A site that mixes exposed nonpolar side chains and backbone groups with charged residues poses a chemical problem: a binder must cover it without taking water from polar groups it cannot partner. Here the site belonged to a LuxR C-terminal-related transcriptional regulator from Streptosporangiales, and the binder was a three-helix miniprotein of 63 residues. All structures and the effects of all changes were computed, not measured.

Target sequence: MNNRPTVAVVDRCSLYAQSVAAWLRQLGLAATGHHDVSDGVDWNGYDVVVMNVAYPGSAGLVARLAASGGPATIVVGSGERHESVVRCLQAGAAGFVSATESIDSLAAAITETARRGSLGGRRLTSRQTQVLALIAAGRSNREIAVRLGIRLHTVKNHVHAILEKLEAGSRAEAAARFVGAAGLARTAAWSHR

Starting binder: MSEKDEIARIVVKLMKKTLGIAEEDPSDEEIMDLIQYAVNLHRDGLIDRDMYNRVLDVVSGKS

Predicted structure:
């Protein structure tokens, strides 16, 4: 890989930050460890930030990086810190890697995050998101119409638009994409690419 | 409870069913699996940002 992602590894423990960065460098990434960011870091020098959720003020830093158009963040945390992981994700983190995963899994997540380009134009509307969720939950068009307080014809139009946007051949295929995001999409997000 | 919050709870119930996670008292690791599922749904464009945030609130026990 000749176009190497530049990575900041942020952890209050200097040994951890330096060790993770060294492992990532062995895997071909241009990684640097930071145990203290209070003096300011040139964030524009990085493609991705790997942030331990335990770093003090981690959600605030994530929010500032997202708001300034800075590097994308991936947060690392264990299950007992799931509330801190959620705060960082809601603040704008691109994703997370469980602390129980391998360094190879982290490197794959970094690489995929750095490579994400704009593909444009594929976003469902808020209403279409609601309709798709109800389809995946097994609701009929009539049940969806009743629940959302809209006409059956309107639901049918949403279903058509959803299938078109997802390039799904059927209602069942669209539902399967929603269900498949559980395991296969987690596999696809990290290991397929 | 708003319409969007009700749908977020339906989504989380489906997520738990899909992963084989009990309705009540998921372990910390099961919660992390649910969080990853939510990340995947949002990354794949299957839920928008507003629904993503609501789903994360439900998974973490905030609503």
């Amino acid at each position: 890989m000749n176009n190497r992602p530049t990575v900041a590894v942020v952890d209050r423990c200097s040994l951890y930050a330096q060790s993770v960065a060294a492992w990532l460098r062995q895997l071909g990434l241009a990684a640097t460890g930071h145990h203290d960011v209070s003096d300011g870091v040139d964030w524009n020098g990085y493609d991705v930030v790997v942030m331990n959720v335990a770093y003090p003020g981690s959600a605030g830093l994530v929010a500032r990086l997202a708001a300034s158009g800075g590097p994308a963040t991936i947060v690392v945390g264990s299950g007992e810190r799931h509330e801190s992981v959620v705060r960082c994700l809601q603040a704008g983190a691109a994703g997370f890697v469980s602390a129980t995963e391998s360094i190879d899994s982290l490197a794959a997540a970094i690489t995929e995050t750095a490579r994400r380009g704009s593909l444009g134009g594929r976003r469902l509307t808020s209403r279409q998101t609601q309709v798709l969720a109800l389809i995946a939950a097994g609701r009929s068009n009539r049940e969806i119409a009743v629940r959302l307080g809209i006409r059956l014809h309107t639901v049918k139009n949403h279903v058509h638009a959803i299938l078109e946007k997802l390039e799904a051949g059927s209602r069942a295929e669209a539902a399967a994409r929603f269900v498949g995001a559980a395991g296969l999409a987690r596999t696809a997000a990290w290991s397929h690419r | 409870m708003s319409e969007k919050d009700e749908i977020a709870r339906i989504v989380v119930k489906l997520m738990k069913k899909t992963l084989g996670i009990a309705e009540e008292d998921p372990s910390d690791e099961e919660i992390m699996d649910l969080i990853q599922y939510a990340v995947n749904l949002h990354r794949d464009g299957l839920i928008d940002r507003d629904m993503y945030n609501r789903v994360l609130d439900v998974v973490s026990g905030k609503s």

Residues cited with numbers up to 63 are the binder's, and higher ones are the target's. At the start, helix 1 lay against L134, R147 and F178, helix 2 ran from H82 past F96 to A181, and helix 3 met V86 and Q90. Each step altered the reference, meaning the best design so far.

In step 1, Q36→E was predicted to leave binding about the same. Glutamate rested on F96 as glutamine had, but brought a negative charge near E101. The starting design remained the reference.

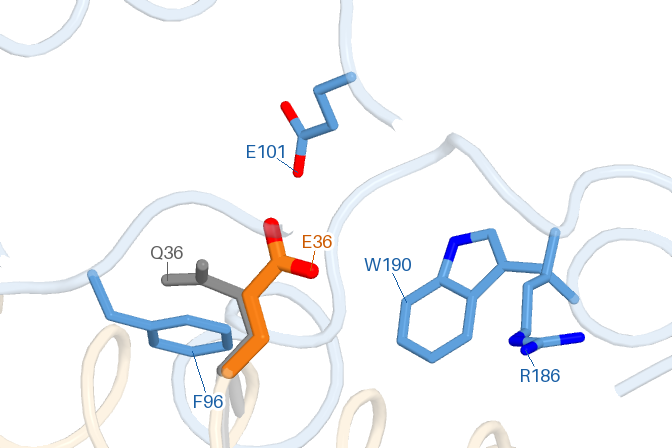
Q36→E beside target F96 and E101, with the old side chain gray, the new one orange and target residues blue. Each close-up shows one of several predicted models, with close polar atoms joined by dashes; only those that persist from model to model count as bonds in the text.

Scoring of K4→F + L14→W + L56→F placed its predicted binding far below the reference. L14 had fitted against A136 and F178, and L56 against V86, L89 and Q90, while K4 only grazed the target. Larger rings may have crowded these surfaces, but the variant had no reliable placement to inspect.

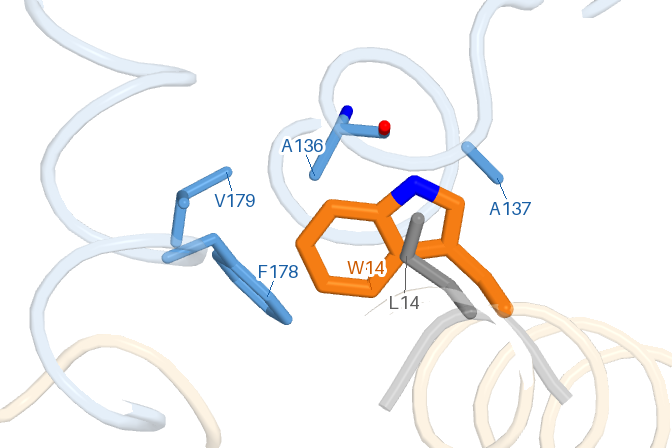
L14→W near target A136, A137 and F178.

Judged against the reference, I31→L + M32→L + Q36→E had a far looser modelled hold. Its position on the target was uncertain. I31 had touched H82, and M32 had reached among S78, G79, H82, V85 and F96. Since Q36→E alone was neutral, suspicion fell on the leucines, which kept the hydrophobicity but altered the shape.

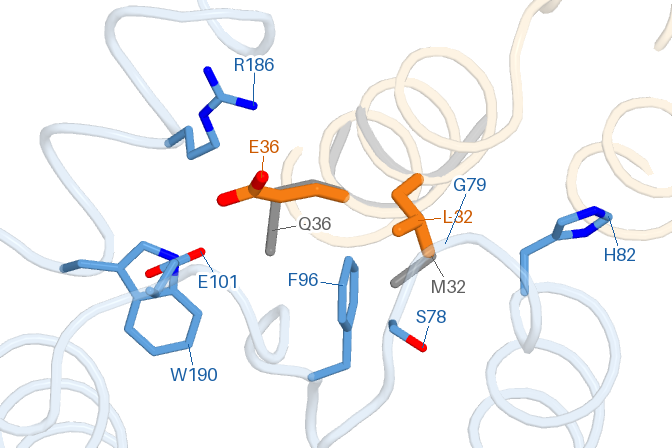
M32→L + Q36→E, laid onto the reference pose, near target H82, F96 and E101.

On the next prediction, L19→M + L46→P + D57→A made binding much weaker. No dependable arrangement emerged. Loop residue L46 had nestled among L132, L166, R177 and F178, D57 had hydrogen-bonded to Q90, and L19 had skimmed A182. Proline restricts the backbone and an alanine side chain cannot hydrogen-bond, so either could have hurt.

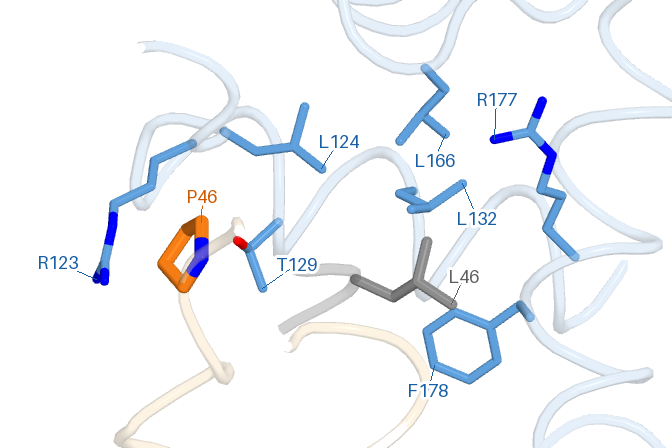
L46→P, superimposed on the reference pose, among target L132, L166, R177 and F178.

I31→V + R49→I + M51→S scored about level with the reference in predicted binding. Valine still reached H82, while R49's bond to the Q90 backbone and M51's contact with T129 disappeared. These seemed dispensable, unless a new contact between S60 and V86 compensated. The changes were not kept.

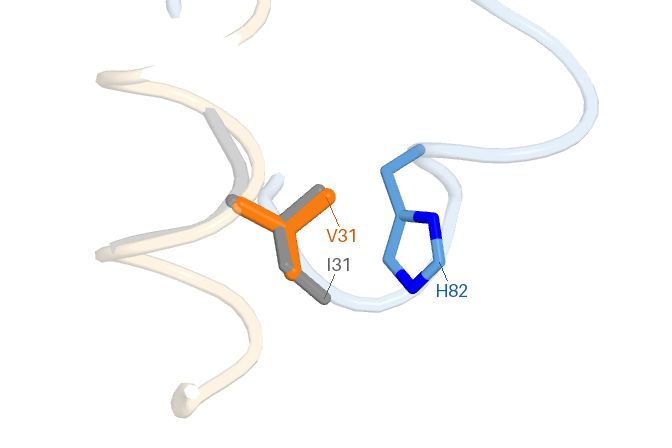
I31→V beside target H82.

With T18→E, the modelled hold was firmer than the reference's. Threonine had only brushed V179 and A182, whereas glutamate lay against V179, suggesting that its longer carbon stem supplied useful reach. Although the salt bridge from D33 to R186 was lost, this variant became the reference.

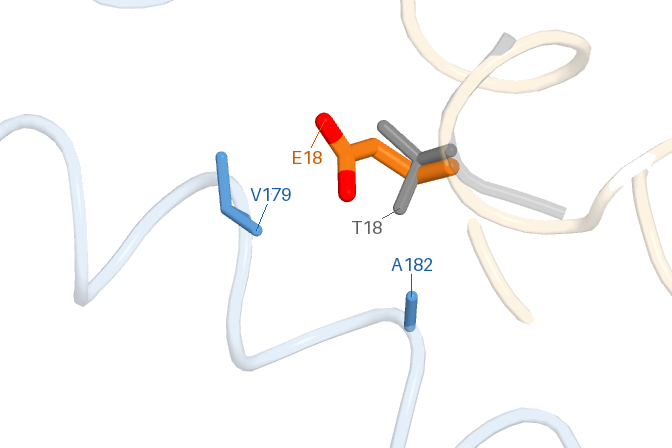
T18→E near target V179 and A182.

In step 7, L14→E + Q36→S + R49→N was predicted to weaken binding. Position 14 traded A136 and F178 for A137, serine stayed on F96, and N49 lacked arginine's bonds to the L89 and Q90 backbone. Putting a carboxylate on a nonpolar patch was a plausible cost.

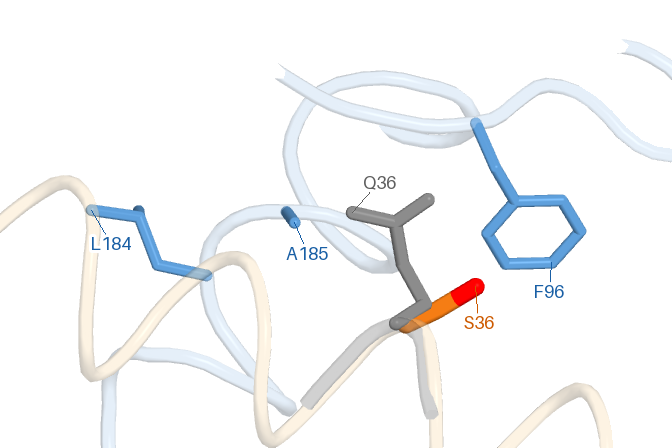
Q36→S near target F96, L184 and A185.

Scoring put E3→D + L14→Q + Y37→F below the reference in expected affinity. The shorter D3 lost the salt bridge to R127, and Q14 set a polar amide against A136, A137 and F178. F37 still lay on A181 and A182 but had no hydroxyl to offer the target backbone. L46 and I47 also left F178, so the blame could not be apportioned.

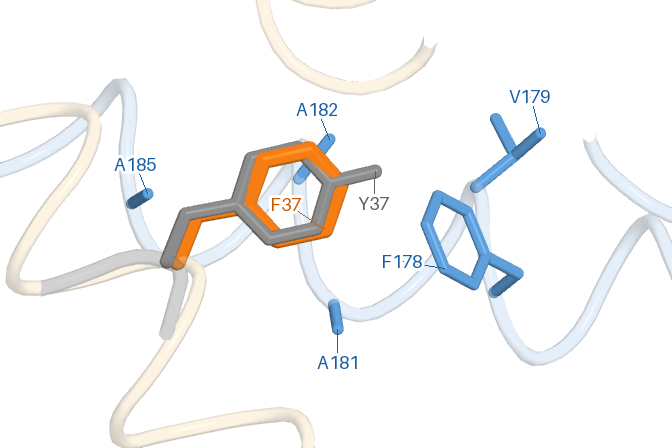
Y37→F among target F178, A181, A182 and A185.

Against the reference, the computed hold of E3→W + I35→F + L46→A was far looser. W3 touched R127 without pairing with its charge, and A46 scarcely reached the hollow that leucine had filled. F35 added contacts with V85 and L89, a reminder that touching more residues in one place need not improve the whole.

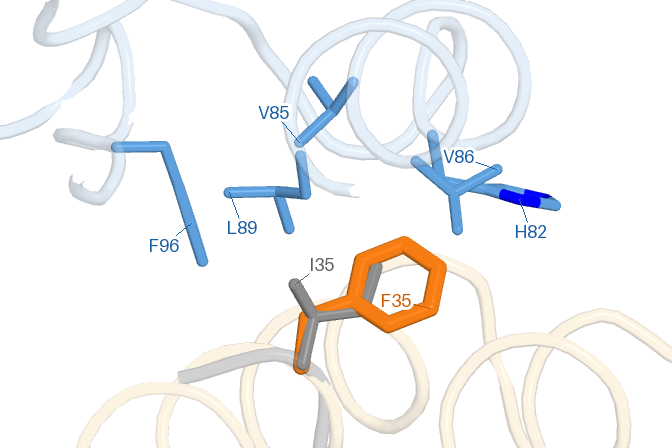
I35→F among target H82, V85, V86, L89 and F96.

By prediction, L19→M + M32→Q + D44→I made binding weaker. Q32 formed hydrogen bonds to S98 and the G79 backbone but left H82, while I35 and Q36 came off F96. M19 lost A182, and I44 gave up a salt bridge to R116. The new bonds apparently did not repay these losses.

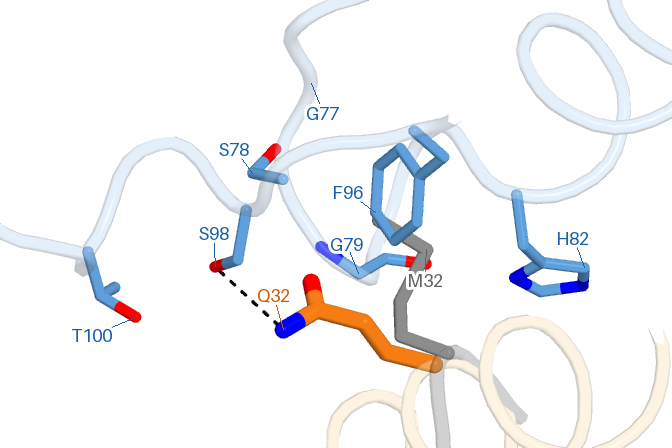
M32→Q near target G79, H82, F96 and S98.

Scoring of V11→Y + D28→E + N40→R placed its predicted binding above the reference. Valine had touched only F178, whereas tyrosine also lay against T129 and A133 and hydrogen-bonded to their backbone. E28 bonded to the E80 backbone despite the like charge, and R40 exchanged a bond to the A181 backbone for packing along A181 and L184. Tyrosine's combination of ring and hydroxyl offered an attractive explanation, though it was not tested alone. All three changes were carried forward.

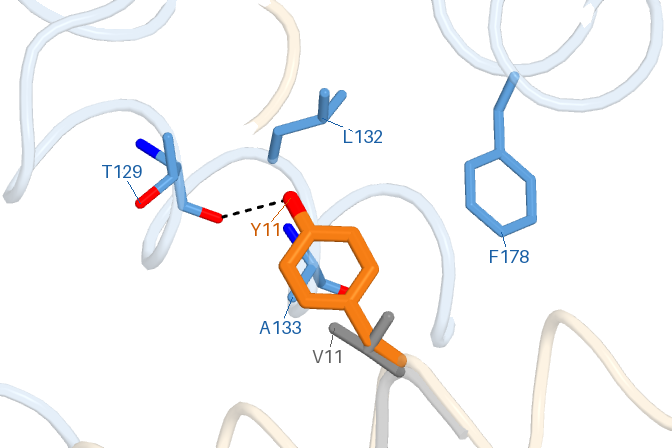
V11→Y near target T129, A133 and F178.

The D25→G + Q36→R + Y37→F variant had a far looser predicted hold than this new reference. It could not be placed with confidence. D25 had made no lasting contact, but Q36 and Y37 had bonded to the backbone of F96 and F178, respectively. Disturbing those bonds, or loosening the loop with glycine, might have been responsible.

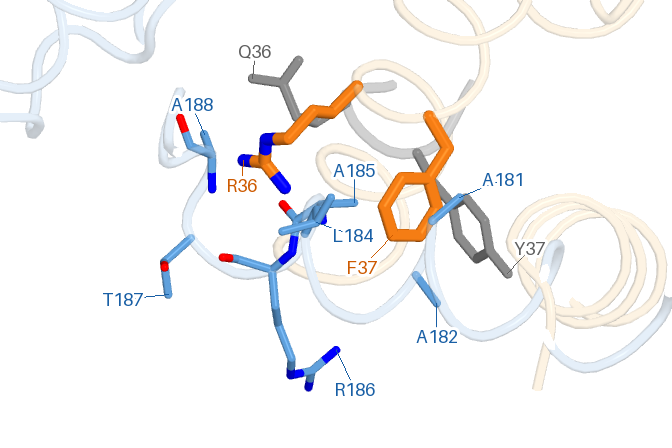
Q36→R + Y37→F, laid onto the reference pose, near target A181, A182, A185 and R186.

In step 13, Q36→N + Y37→F + R40→N was predicted to weaken binding greatly. The same two backbone bonds vanished, N36 only grazed F96, F37 retained just A182, and N40 fell away from A181 and L184. Trimming three nearby side chains seemed to leave this stretch of helix 2 poorly supported.

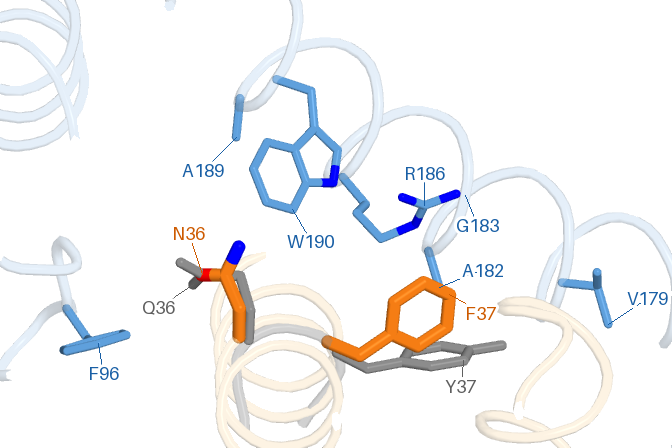
Q36→N + Y37→F near target F96, A182 and A189.

E6→M + L19→H + V39→T ranked below the reference in computed binding. M6 lost the salt bridge to R147, H19 lost A182 and R186, and T39 hardly met L89, on which valine had rested. The binder shifted, pairing E3 with R177 and taking I7 off Q130 and L134, so the cost may have spread beyond the changed positions.

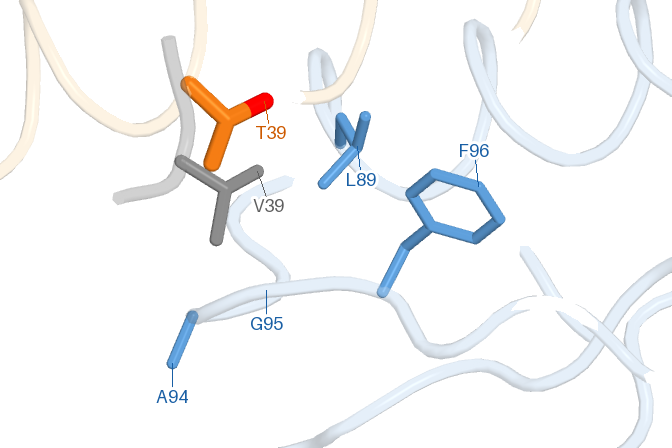
V39→T near target L89, A94 and G95.

Compared with the reference, L14→W + I35→T + Y37→F held the target far more loosely in the model. W14 kept F178 but lost A136 and A137, T35 swapped packing against V86 and F96 for a hydrogen bond to H82, and F37 made no stable contact. A polar bond was probably poor compensation for so much nonpolar fit.

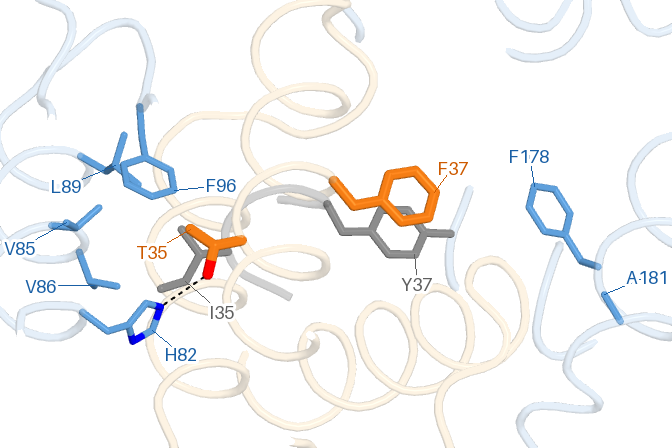
I35→T + Y37→F with target H82, V86, F96 and F178.

On the next prediction, A22→S + D33→R + Y37→F made binding stronger. S22 stayed off the target and R33 merely brushed A185 and R186. F37 lost the backbone bond but kept tyrosine's packing against F178, A181, A182 and A185. These contacts did not explain the gain, although elsewhere the E18 backbone bonded to R186 and L19 reached A185. The variant became the reference, showing that Y37→F, previously seen only in poorer designs, was acceptable in different company.

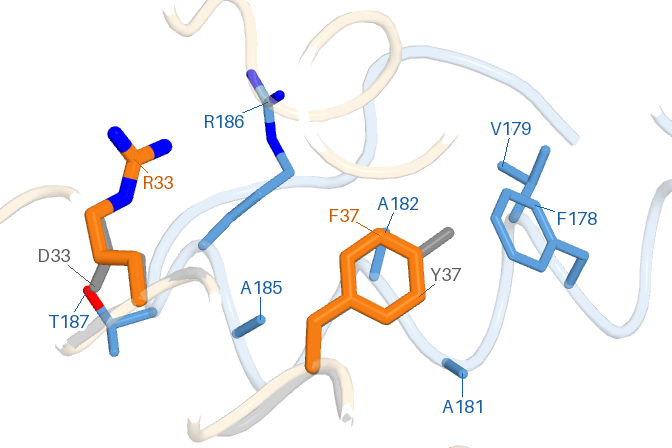
D33→R + Y37→F near target F178, A182, A185 and R186.

Scoring placed L56→D below the reference in predicted affinity. Leucine had covered V86, L89 and Q90, while aspartate offered only a hydrogen bond to Q90. This single change suggested that nonpolar coverage was worth more here than a polar partner.

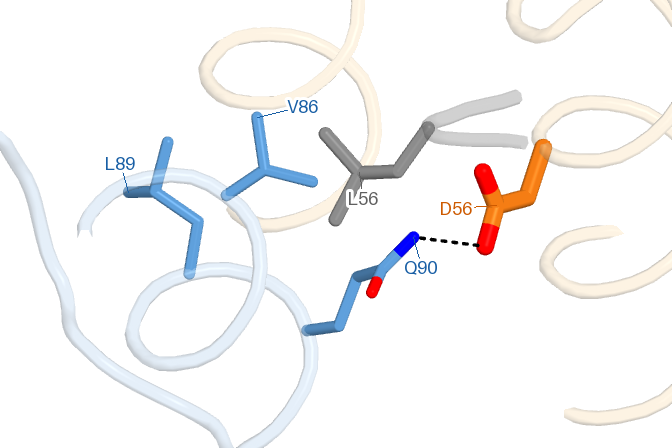
L56→D near target V86, L89 and Q90.

Judged against the reference, D57→E had a looser computed hold. Both acids hydrogen-bonded to Q90, so the contacts left the difference unexplained.

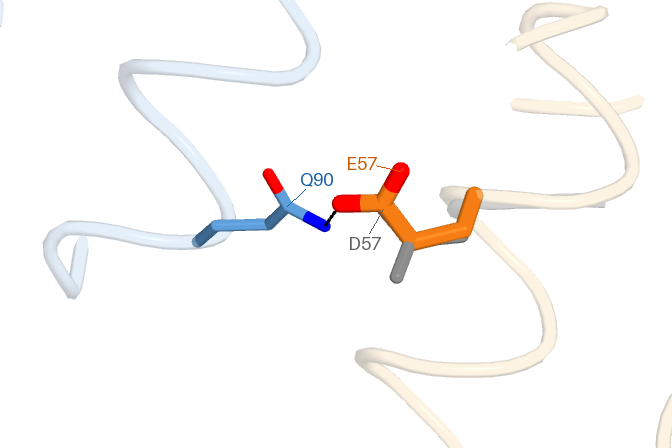
D57→E beside target Q90.

The best design was therefore that of step 16, carrying V11→Y + T18→E + A22→S + D28→E + D33→R + Y37→F + N40→R. Its interface was modelled with confidence, and its predicted binding was far better than at the start.

Final binder: MSEKDEIARIYVKLMKKELGISEEDPSEEEIMRLIQFAVRLHRDGLIDRDMYNRVLDVVSGKS

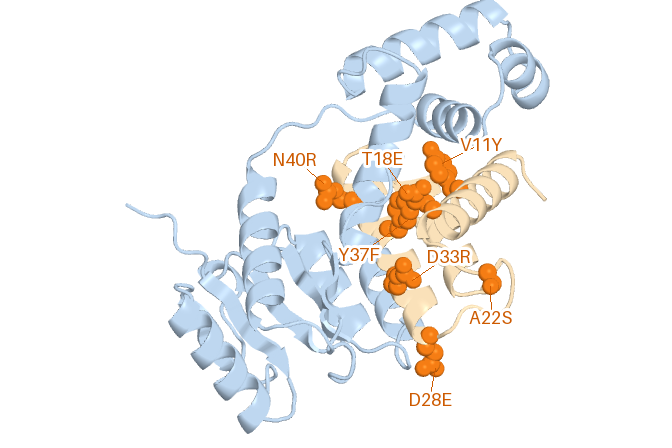
The final complex, with the target pale blue, the binder pale orange and side chains that differ from the start as orange spheres.

The predictions favored a binder that covered two largely nonpolar surfaces. Around target F178 and its neighboring alanines, the best design placed aromatic rings at 11 and 37 and leucines at 14, 41 and 46. Across H82, V86, L89 and F96, it used flexible M32 and aliphatic I35, V39 and L56. Polar contacts framed these patches: E3 and E6 paired with R127 and R147, Y11 and Q36 bonded to target backbone, and D57 met Q90.

Single changes gave the clearest preferences: glutamate over threonine at 18, leucine over aspartate at 56, and aspartate over glutamate at 57. Grouped changes argued, less certainly, for keeping a long side chain at 40 and for avoiding polar or oversized residues at 14 and 35, replacement of M32 or L46, and loss of the salt bridges from helix 1. Designs that gave up nonpolar packing on the surface around H82 and V86 in return for new hydrogen bonds were predicted to bind less well.